The surface this nanobody covered on its target, a DUF4406 domain-containing protein from Flavobacterium, had three parts: a helix with exposed hydrophobic side chains, a neighbouring strand, and a largely polar region where a loop met a second helix. Every structure and every verdict on binding here came from computation, with nothing measured.

The target sequence: MKSEKKNIYIIGDIPSILDDKTFEKFNNAELNMISKGFRVFNPLSDVNVNTRKLDNEMKIKNIQNLFKSDAIYLLPCAEINQNNLELKISILLDLLVVHGLDLSIEKSKKRKVK

The starting nanobody: QVQLVESGGGLVQAGGSLRLSCAASGRLFSSYNAGWFRQAPGKEREFVAVVRPKYGSTDYAHSVKGRFTISRDNAKNTVYLQMNSLKPEDTAVYYCAVYRRSRNYPNKPYWGQGTQVTVSS

Residues are numbered sequentially along each chain, without an antibody scheme. At the start, the nanobody's framework residues Phe37, Phe47 and Trp111, helped by Val50, Tyr99 and Pro109, covered the target's helical patch of Leu31, Ile34 and Ser35. Nearby, binder Glu44 formed a salt bridge with target Lys36. The third binding loop, CDR3, ran across the target's strand at Arg39 to Phe41 and reached the polar region around Asp46. A script chose the mutations, applying each set to the current lead, the best nanobody up to that point.

The first mutant replaced two CDR3 prolines, with P106D and P109F. Pro106 had rested against target Asn7, Arg39 and Phe41, and Pro109 against target Ile34. Predicted binding was far weaker. The mutant could not be placed reliably on the target, so there were no new contacts to interpret. Removing two prolines may have loosened the loop, but the effects of the two mutations could not be separated.

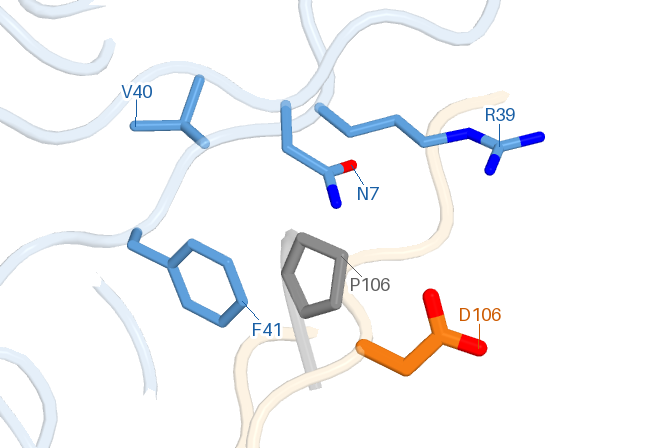
P106D laid onto the earlier design's pose, with the old side chain in gray, the new one in orange, and target Asn7, Arg39, Val40 and Phe41 in blue. Dashes in these pictures mark polar contacts in a single prediction; the text follows the consensus of the predictions, so the two can differ.

R101K changed a CDR3 arginine that hydrogen-bonded to target Asn27, formed a salt bridge with Glu30 and touched Ser45. The modelled interface deteriorated. The lysine paired with target Asp46 instead, while binder Arg103 lost its own salt bridge to that residue. The charge was conserved, so the cost may have come from how the loop's contacts rearranged in this particular design.

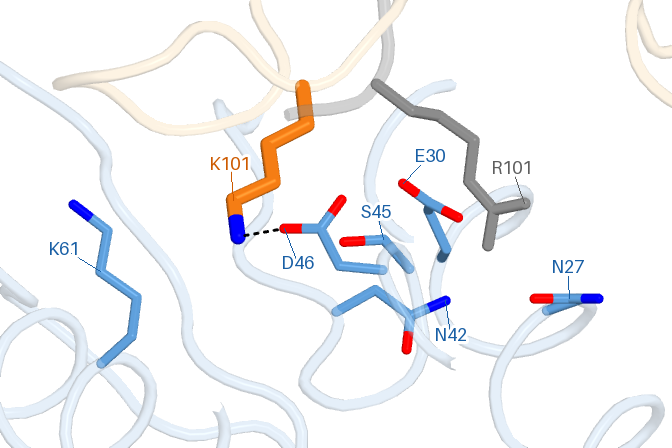
R101K among target Asn27, Glu30, Ser45 and Asp46.

Next came N104P, at a CDR3 asparagine that only grazed target Lys61 and Lys68. This mutant was predicted to bind worse. The proline made similarly faint contact, with target Phe41, Asn65 and Lys68, so the contacts did not explain the result. Proline restricts the backbone and removes its amide hydrogen, which may have been awkward here.

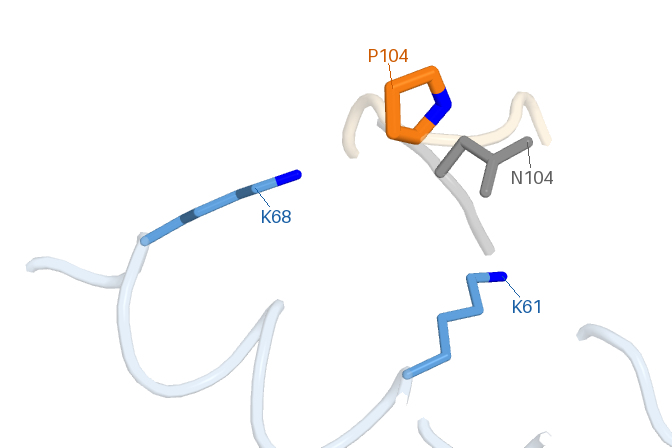
N104P beside target Lys61 and Lys68.

N107S shortened a CDR3 residue that hydrogen-bonded to target Glu30 and paired, backbone to backbone, with Val40 on the target's strand. Predicted affinity increased, and this mutant became the current lead. Serine kept both bonds, and the neighbouring binder Pro106 now also touched target Val40. A smaller side chain probably let the loop settle closer to the strand.

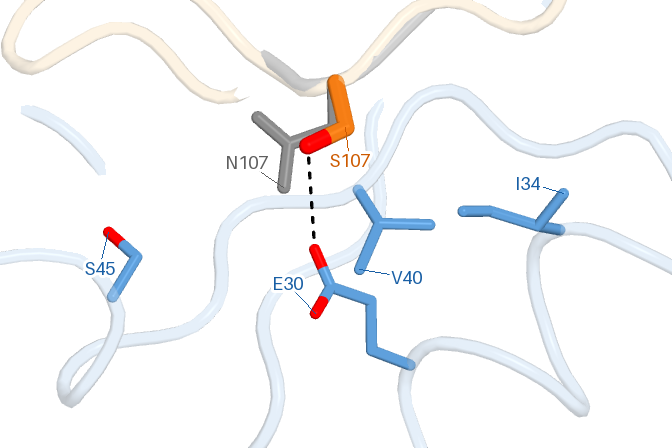
N107S with target Glu30, Ile34, Val40 and Ser45.

On that background, P106F put an aromatic ring where the proline met target Arg39, Val40 and Phe41. Predicted binding was about the same, and the proline stayed. Phenylalanine kept those partners and also reached target Asn7, Ile8, Asn65, Lys68 and Ser69. Binder Arg103 gained contacts too, but Ser107 lost its hydrogen bond to target Glu30. A wider footprint did not by itself make a better design.

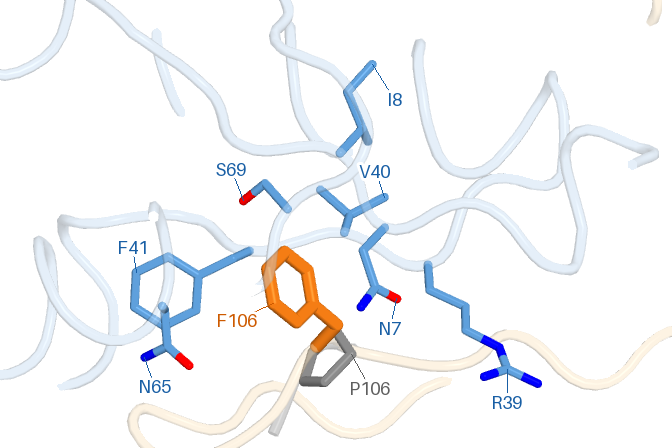
P106F surrounded by target Asn7, Ile8, Arg39, Val40, Phe41, Asn65 and Ser69.

Y99L and R101Y were made together in CDR3. Tyr99 had covered target Leu31 and Ile34, while Arg101 engaged target Asn27, Glu30 and Ser45. The modelled interaction got much weaker. Leucine reached only Ile34, and the new tyrosine lay against Glu30 without the arginine's polar bonds. Binder Lys108 also lost its packing against target Arg39. Poorer coverage of the helix was a plausible cause, though neither mutation could be blamed alone.

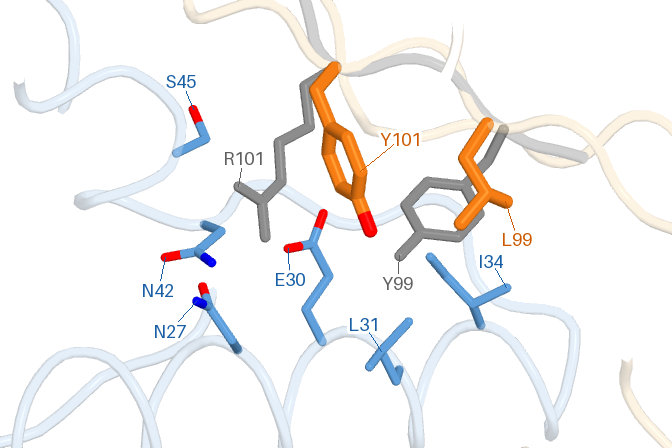
Y99L and R101Y facing target Asn27, Glu30, Leu31, Ile34 and Ser45.

P106H returned to the proline lying on target Arg39, Val40 and Phe41. Predicted affinity decreased sharply, and no dependable binding arrangement emerged. Since phenylalanine had been tolerated, neither bulk nor the loss of proline seemed a sufficient explanation. The site more likely preferred a nonpolar side chain, which would also fit the earlier mutant carrying aspartate here.

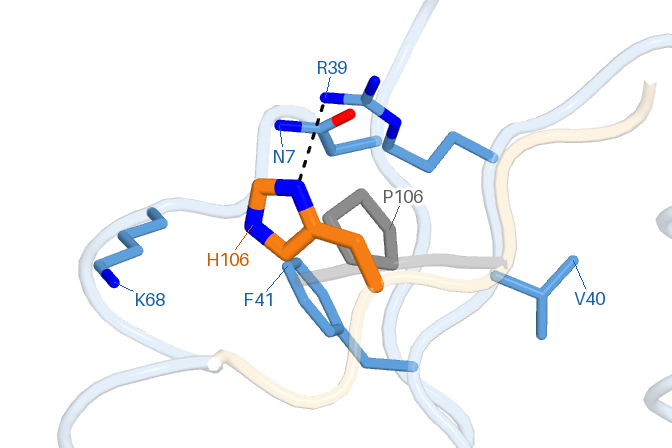
P106H near target Asn7, Arg39, Val40, Phe41 and Lys68.

Another pair combined Y99W, at the tyrosine over target Leu31 and Ile34, with R103S, at the CDR3 arginine salt-bridged to target Asp46. The modelled interface was essentially unchanged in quality, and neither mutation was kept. Tryptophan covered the same two hydrophobic residues. Serine hydrogen-bonded to Asp46 and made a backbone hydrogen bond to target Asn65. Each may have been an adequate substitute, although opposing effects could have cancelled.

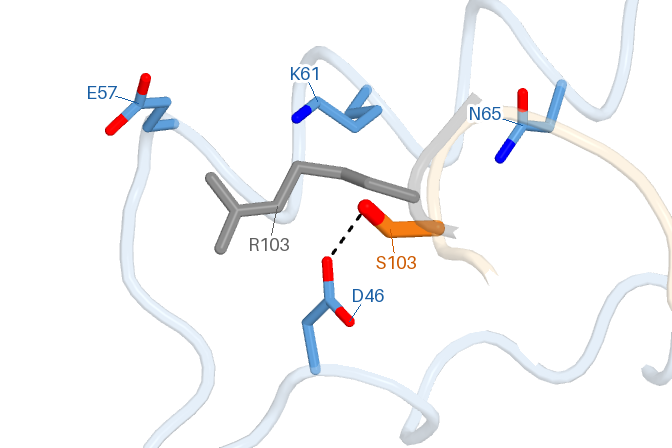
R103S with target Asp46, Glu57, Lys61 and Asn65.

K108D reversed the charge of a CDR3 lysine that lay against target Arg39, positive beside positive. Predicted binding was stronger, and K108D joined N107S in the current lead. The aspartate formed salt bridges with both Arg39 and Lys5 of the target, so turning repulsion into attraction was the likely benefit. Elsewhere, binder Arg103 gained contacts with target Pro43, Asp46 and Met58, while binder Tyr99 lost touch with target Leu31.

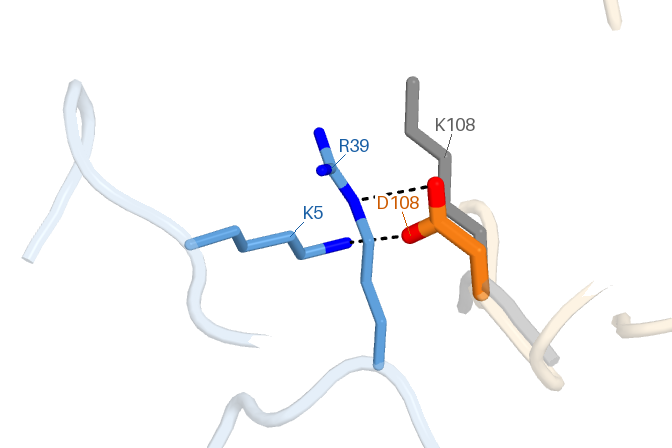
K108D next to target Lys5 and Arg39.

R103I replaced an arginine that by now hydrogen-bonded to target Asn62 and the backbone of Pro43, and lay along Asp46, Met58 and Lys61. Predicted affinity held steady, so the arginine remained. Isoleucine preserved that packing, touched Asn62, and kept the backbone hydrogen bonds to target Asp46 and Asn65. This suggested that the position worked more through its backbone and packing than through its charge.

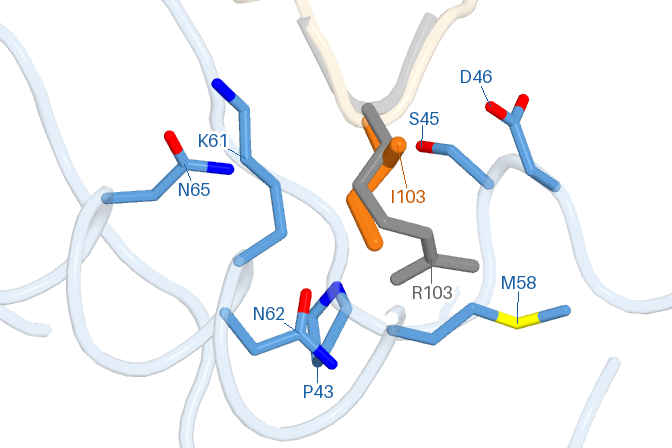
R103I among target Pro43, Asp46, Met58, Lys61, Asn62 and Asn65.

In CDR2, R52Y altered an arginine at the fringe of the interface, in slight contact with target Asn27 and Leu31. The mutant was predicted to bind about as well as the current lead and was set aside. Both the tyrosine and binder Asp59 gained hydrogen bonds to Asn27. Such bonds at an edge may add little because they replace similar bonds to water.

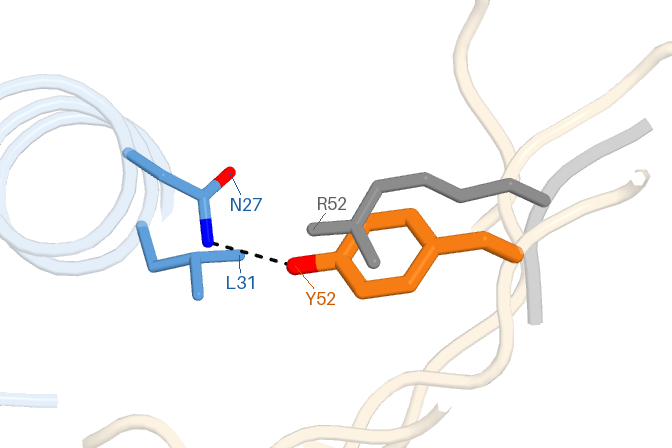
R52Y beside target Asn27 and Leu31.

R101K was then made again, now alongside Ser107 and Asp108, with the arginine still engaging target Asn27, Glu30 and Ser45. This time predicted binding hardly moved, and the current lead stood. Lysine reproduced all of the arginine's contacts instead of switching to target Asp46. The effect of this mutation apparently depended on the rest of the loop.

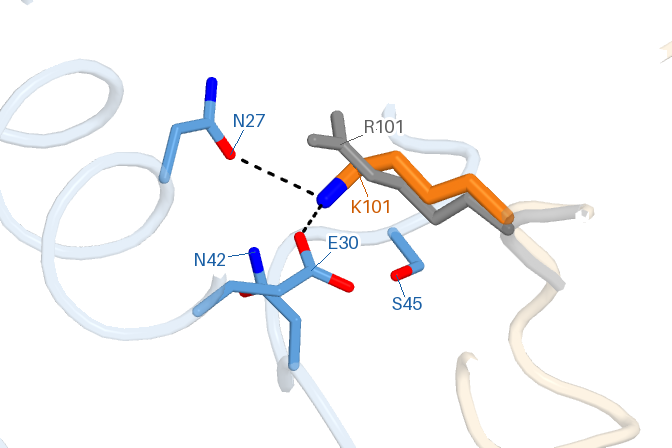
R101K with target Asn27, Glu30, Asn42 and Ser45.

S31T added a methyl group to a CDR1 serine that had no consistent contact with the target. The modelled interaction stayed about as strong, and the mutation was dropped. Threonine found no lasting partner either, probably because the position lay too far from the target to matter.

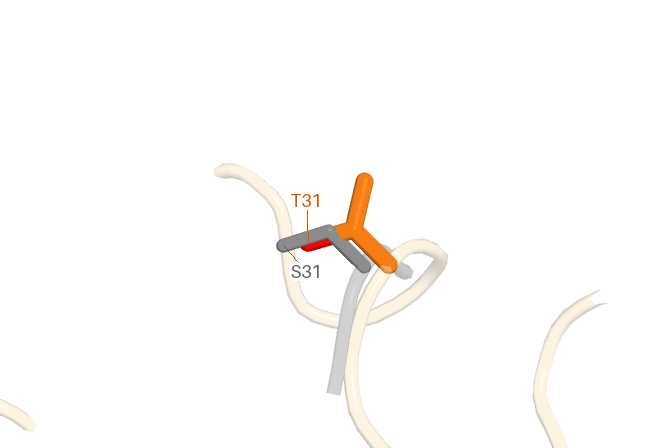
S31T, with no target residue close enough to be drawn.

D108Y exchanged the aspartate bridging target Lys5 and Arg39 for a neutral aromatic residue. Predicted affinity decreased. Tyrosine lay against both residues and hydrogen-bonded to Lys5, but the salt bridges were gone, and added packing by binder Tyr99 and Arg101 did not compensate. With aspartate ahead of both lysine and tyrosine, negative charge looked like the important property here.

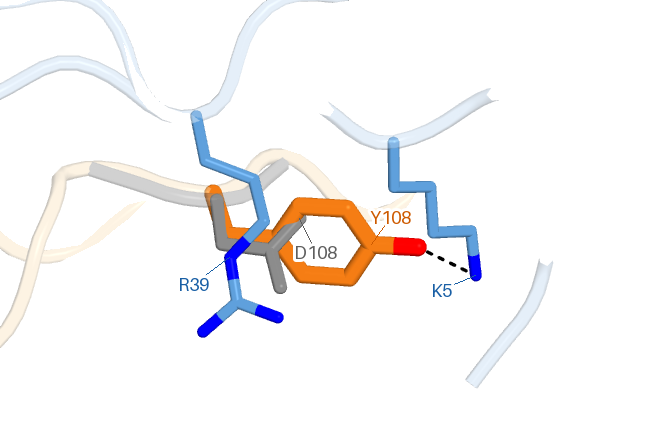
D108Y facing target Lys5 and Arg39.

Y105E placed an acid at a CDR3 position where tyrosine had just brushed target Phe41. There was no real change in predicted binding, and the tyrosine was retained. Glutamate made the same marginal contact and formed no salt bridge, suggesting that extra negative charge was of little use without a partner in reach.

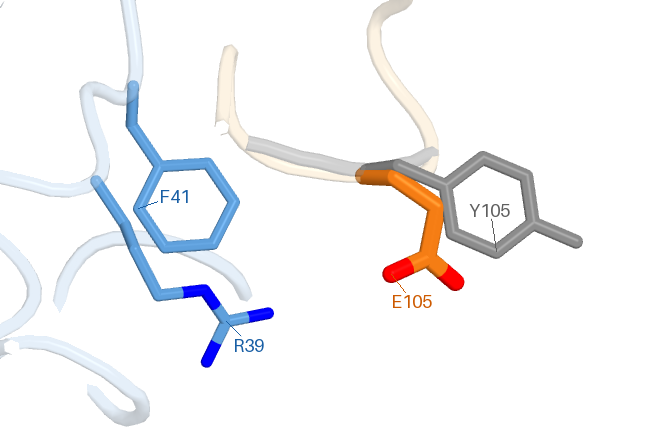
Y105E near target Arg39 and Phe41.

R101F and S107A together replaced two side chains bonded to target Glu30. Arg101 also contacted target Asn27 and Ser45, and Ser107 paired with the backbone of target Val40. The modelled interface improved, and both mutations entered the current lead. Phenylalanine rested on target Asp46, while alanine kept the Val40 bond and fitted against Glu30 and Ile34. Binder Tyr55 and Asn104 gained contacts with target Asn48 and Lys61, respectively, although binder Arg45 lost its hydrogen bonds to target Ser35. Snug packing may have outweighed polar bonds that competed with water, but neither mutation was tested alone.

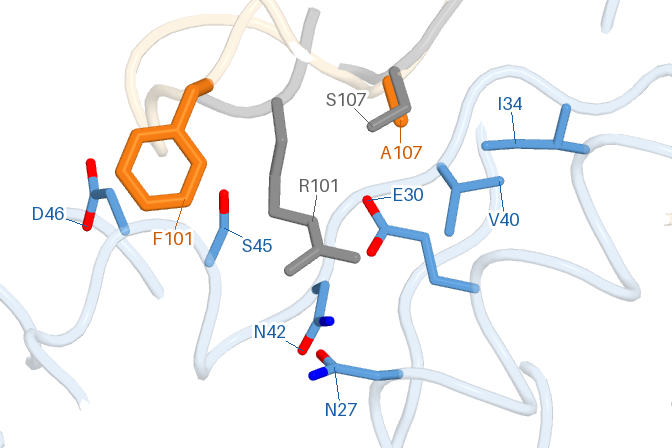
R101F and S107A with target Asn27, Glu30, Ile34, Val40, Ser45 and Asp46.

F101D and R103Y changed the phenylalanine resting on target Asp46 and the arginine that bonded to target Pro43, Asp46 and Asn62. The pair was predicted to bind worse and was not adopted. The new aspartate touched target Ser45 but sat close to the negative charge of Glu30. Tyrosine kept the backbone bonds and packing, trading the arginine's side-chain bonds for a hydrogen bond to target Glu57. Binder Tyr55 and Asn104 lost their recent contacts, while Arg45 recovered its own. Because position 103 had tolerated other residues, repulsion at 101 seemed the likelier cause, though it was not isolated.

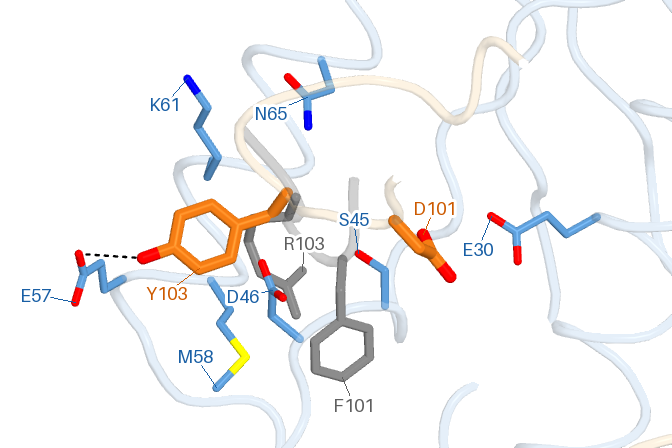
F101D and R103Y among target Glu30, Ser45, Asp46, Glu57, Met58 and Lys61.

The best design overall therefore carried R101F, N107A (reached by way of serine) and K108D, all in CDR3. Its predicted binding was far stronger than that of the starting nanobody, and its interface was modelled with confidence.

The final sequence: QVQLVESGGGLVQAGGSLRLSCAASGRLFSSYNAGWFRQAPGKEREFVAVVRPKYGSTDYAHSVKGRFTISRDNAKNTVYLQMNSLKPEDTAVYYCAVYRFSRNYPADPYWGQGTQVTVSS

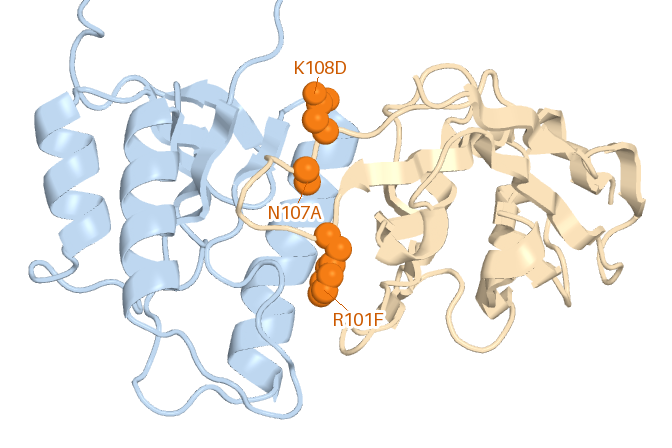
The whole final complex, with the target in pale blue, the binder in pale orange, and the side chains that differ from the start as orange spheres.

Taken together, the predictions favored a binder that covered the target's Leu31, Ile34 and Ser35 with hydrophobic side chains and laid CDR3 along the adjacent strand. Binder Phe37, Phe47, Val50, Pro109 and Trp111 supplied that cover, with Glu44 pairing with target Lys36, although none was mutated on its own. Position 99 also met the helix, and the designs that held up had a large aromatic residue there.

Along the strand, the predictions favored nonpolar proline or phenylalanine at binder position 106, a small residue at 107 that kept the backbone bond to target Val40, and aspartate at 108 facing target Lys5 and Arg39. Position 101 did best as phenylalanine in company with Ala107. Position 103 accepted quite different side chains that stayed in contact with target Asp46, and the changes at 31, 52 and 105 made little difference.

The choices to avoid, by the same predictions, were proline at binder position 104, histidine at 106, and lysine or tyrosine in place of the acid at 108. Lysine at 101 was neutral at best. With less certainty, since these came from paired mutations, the predictions also disfavored an acid at 101 or 106, phenylalanine at 109, and leucine at 99 combined with tyrosine at 101.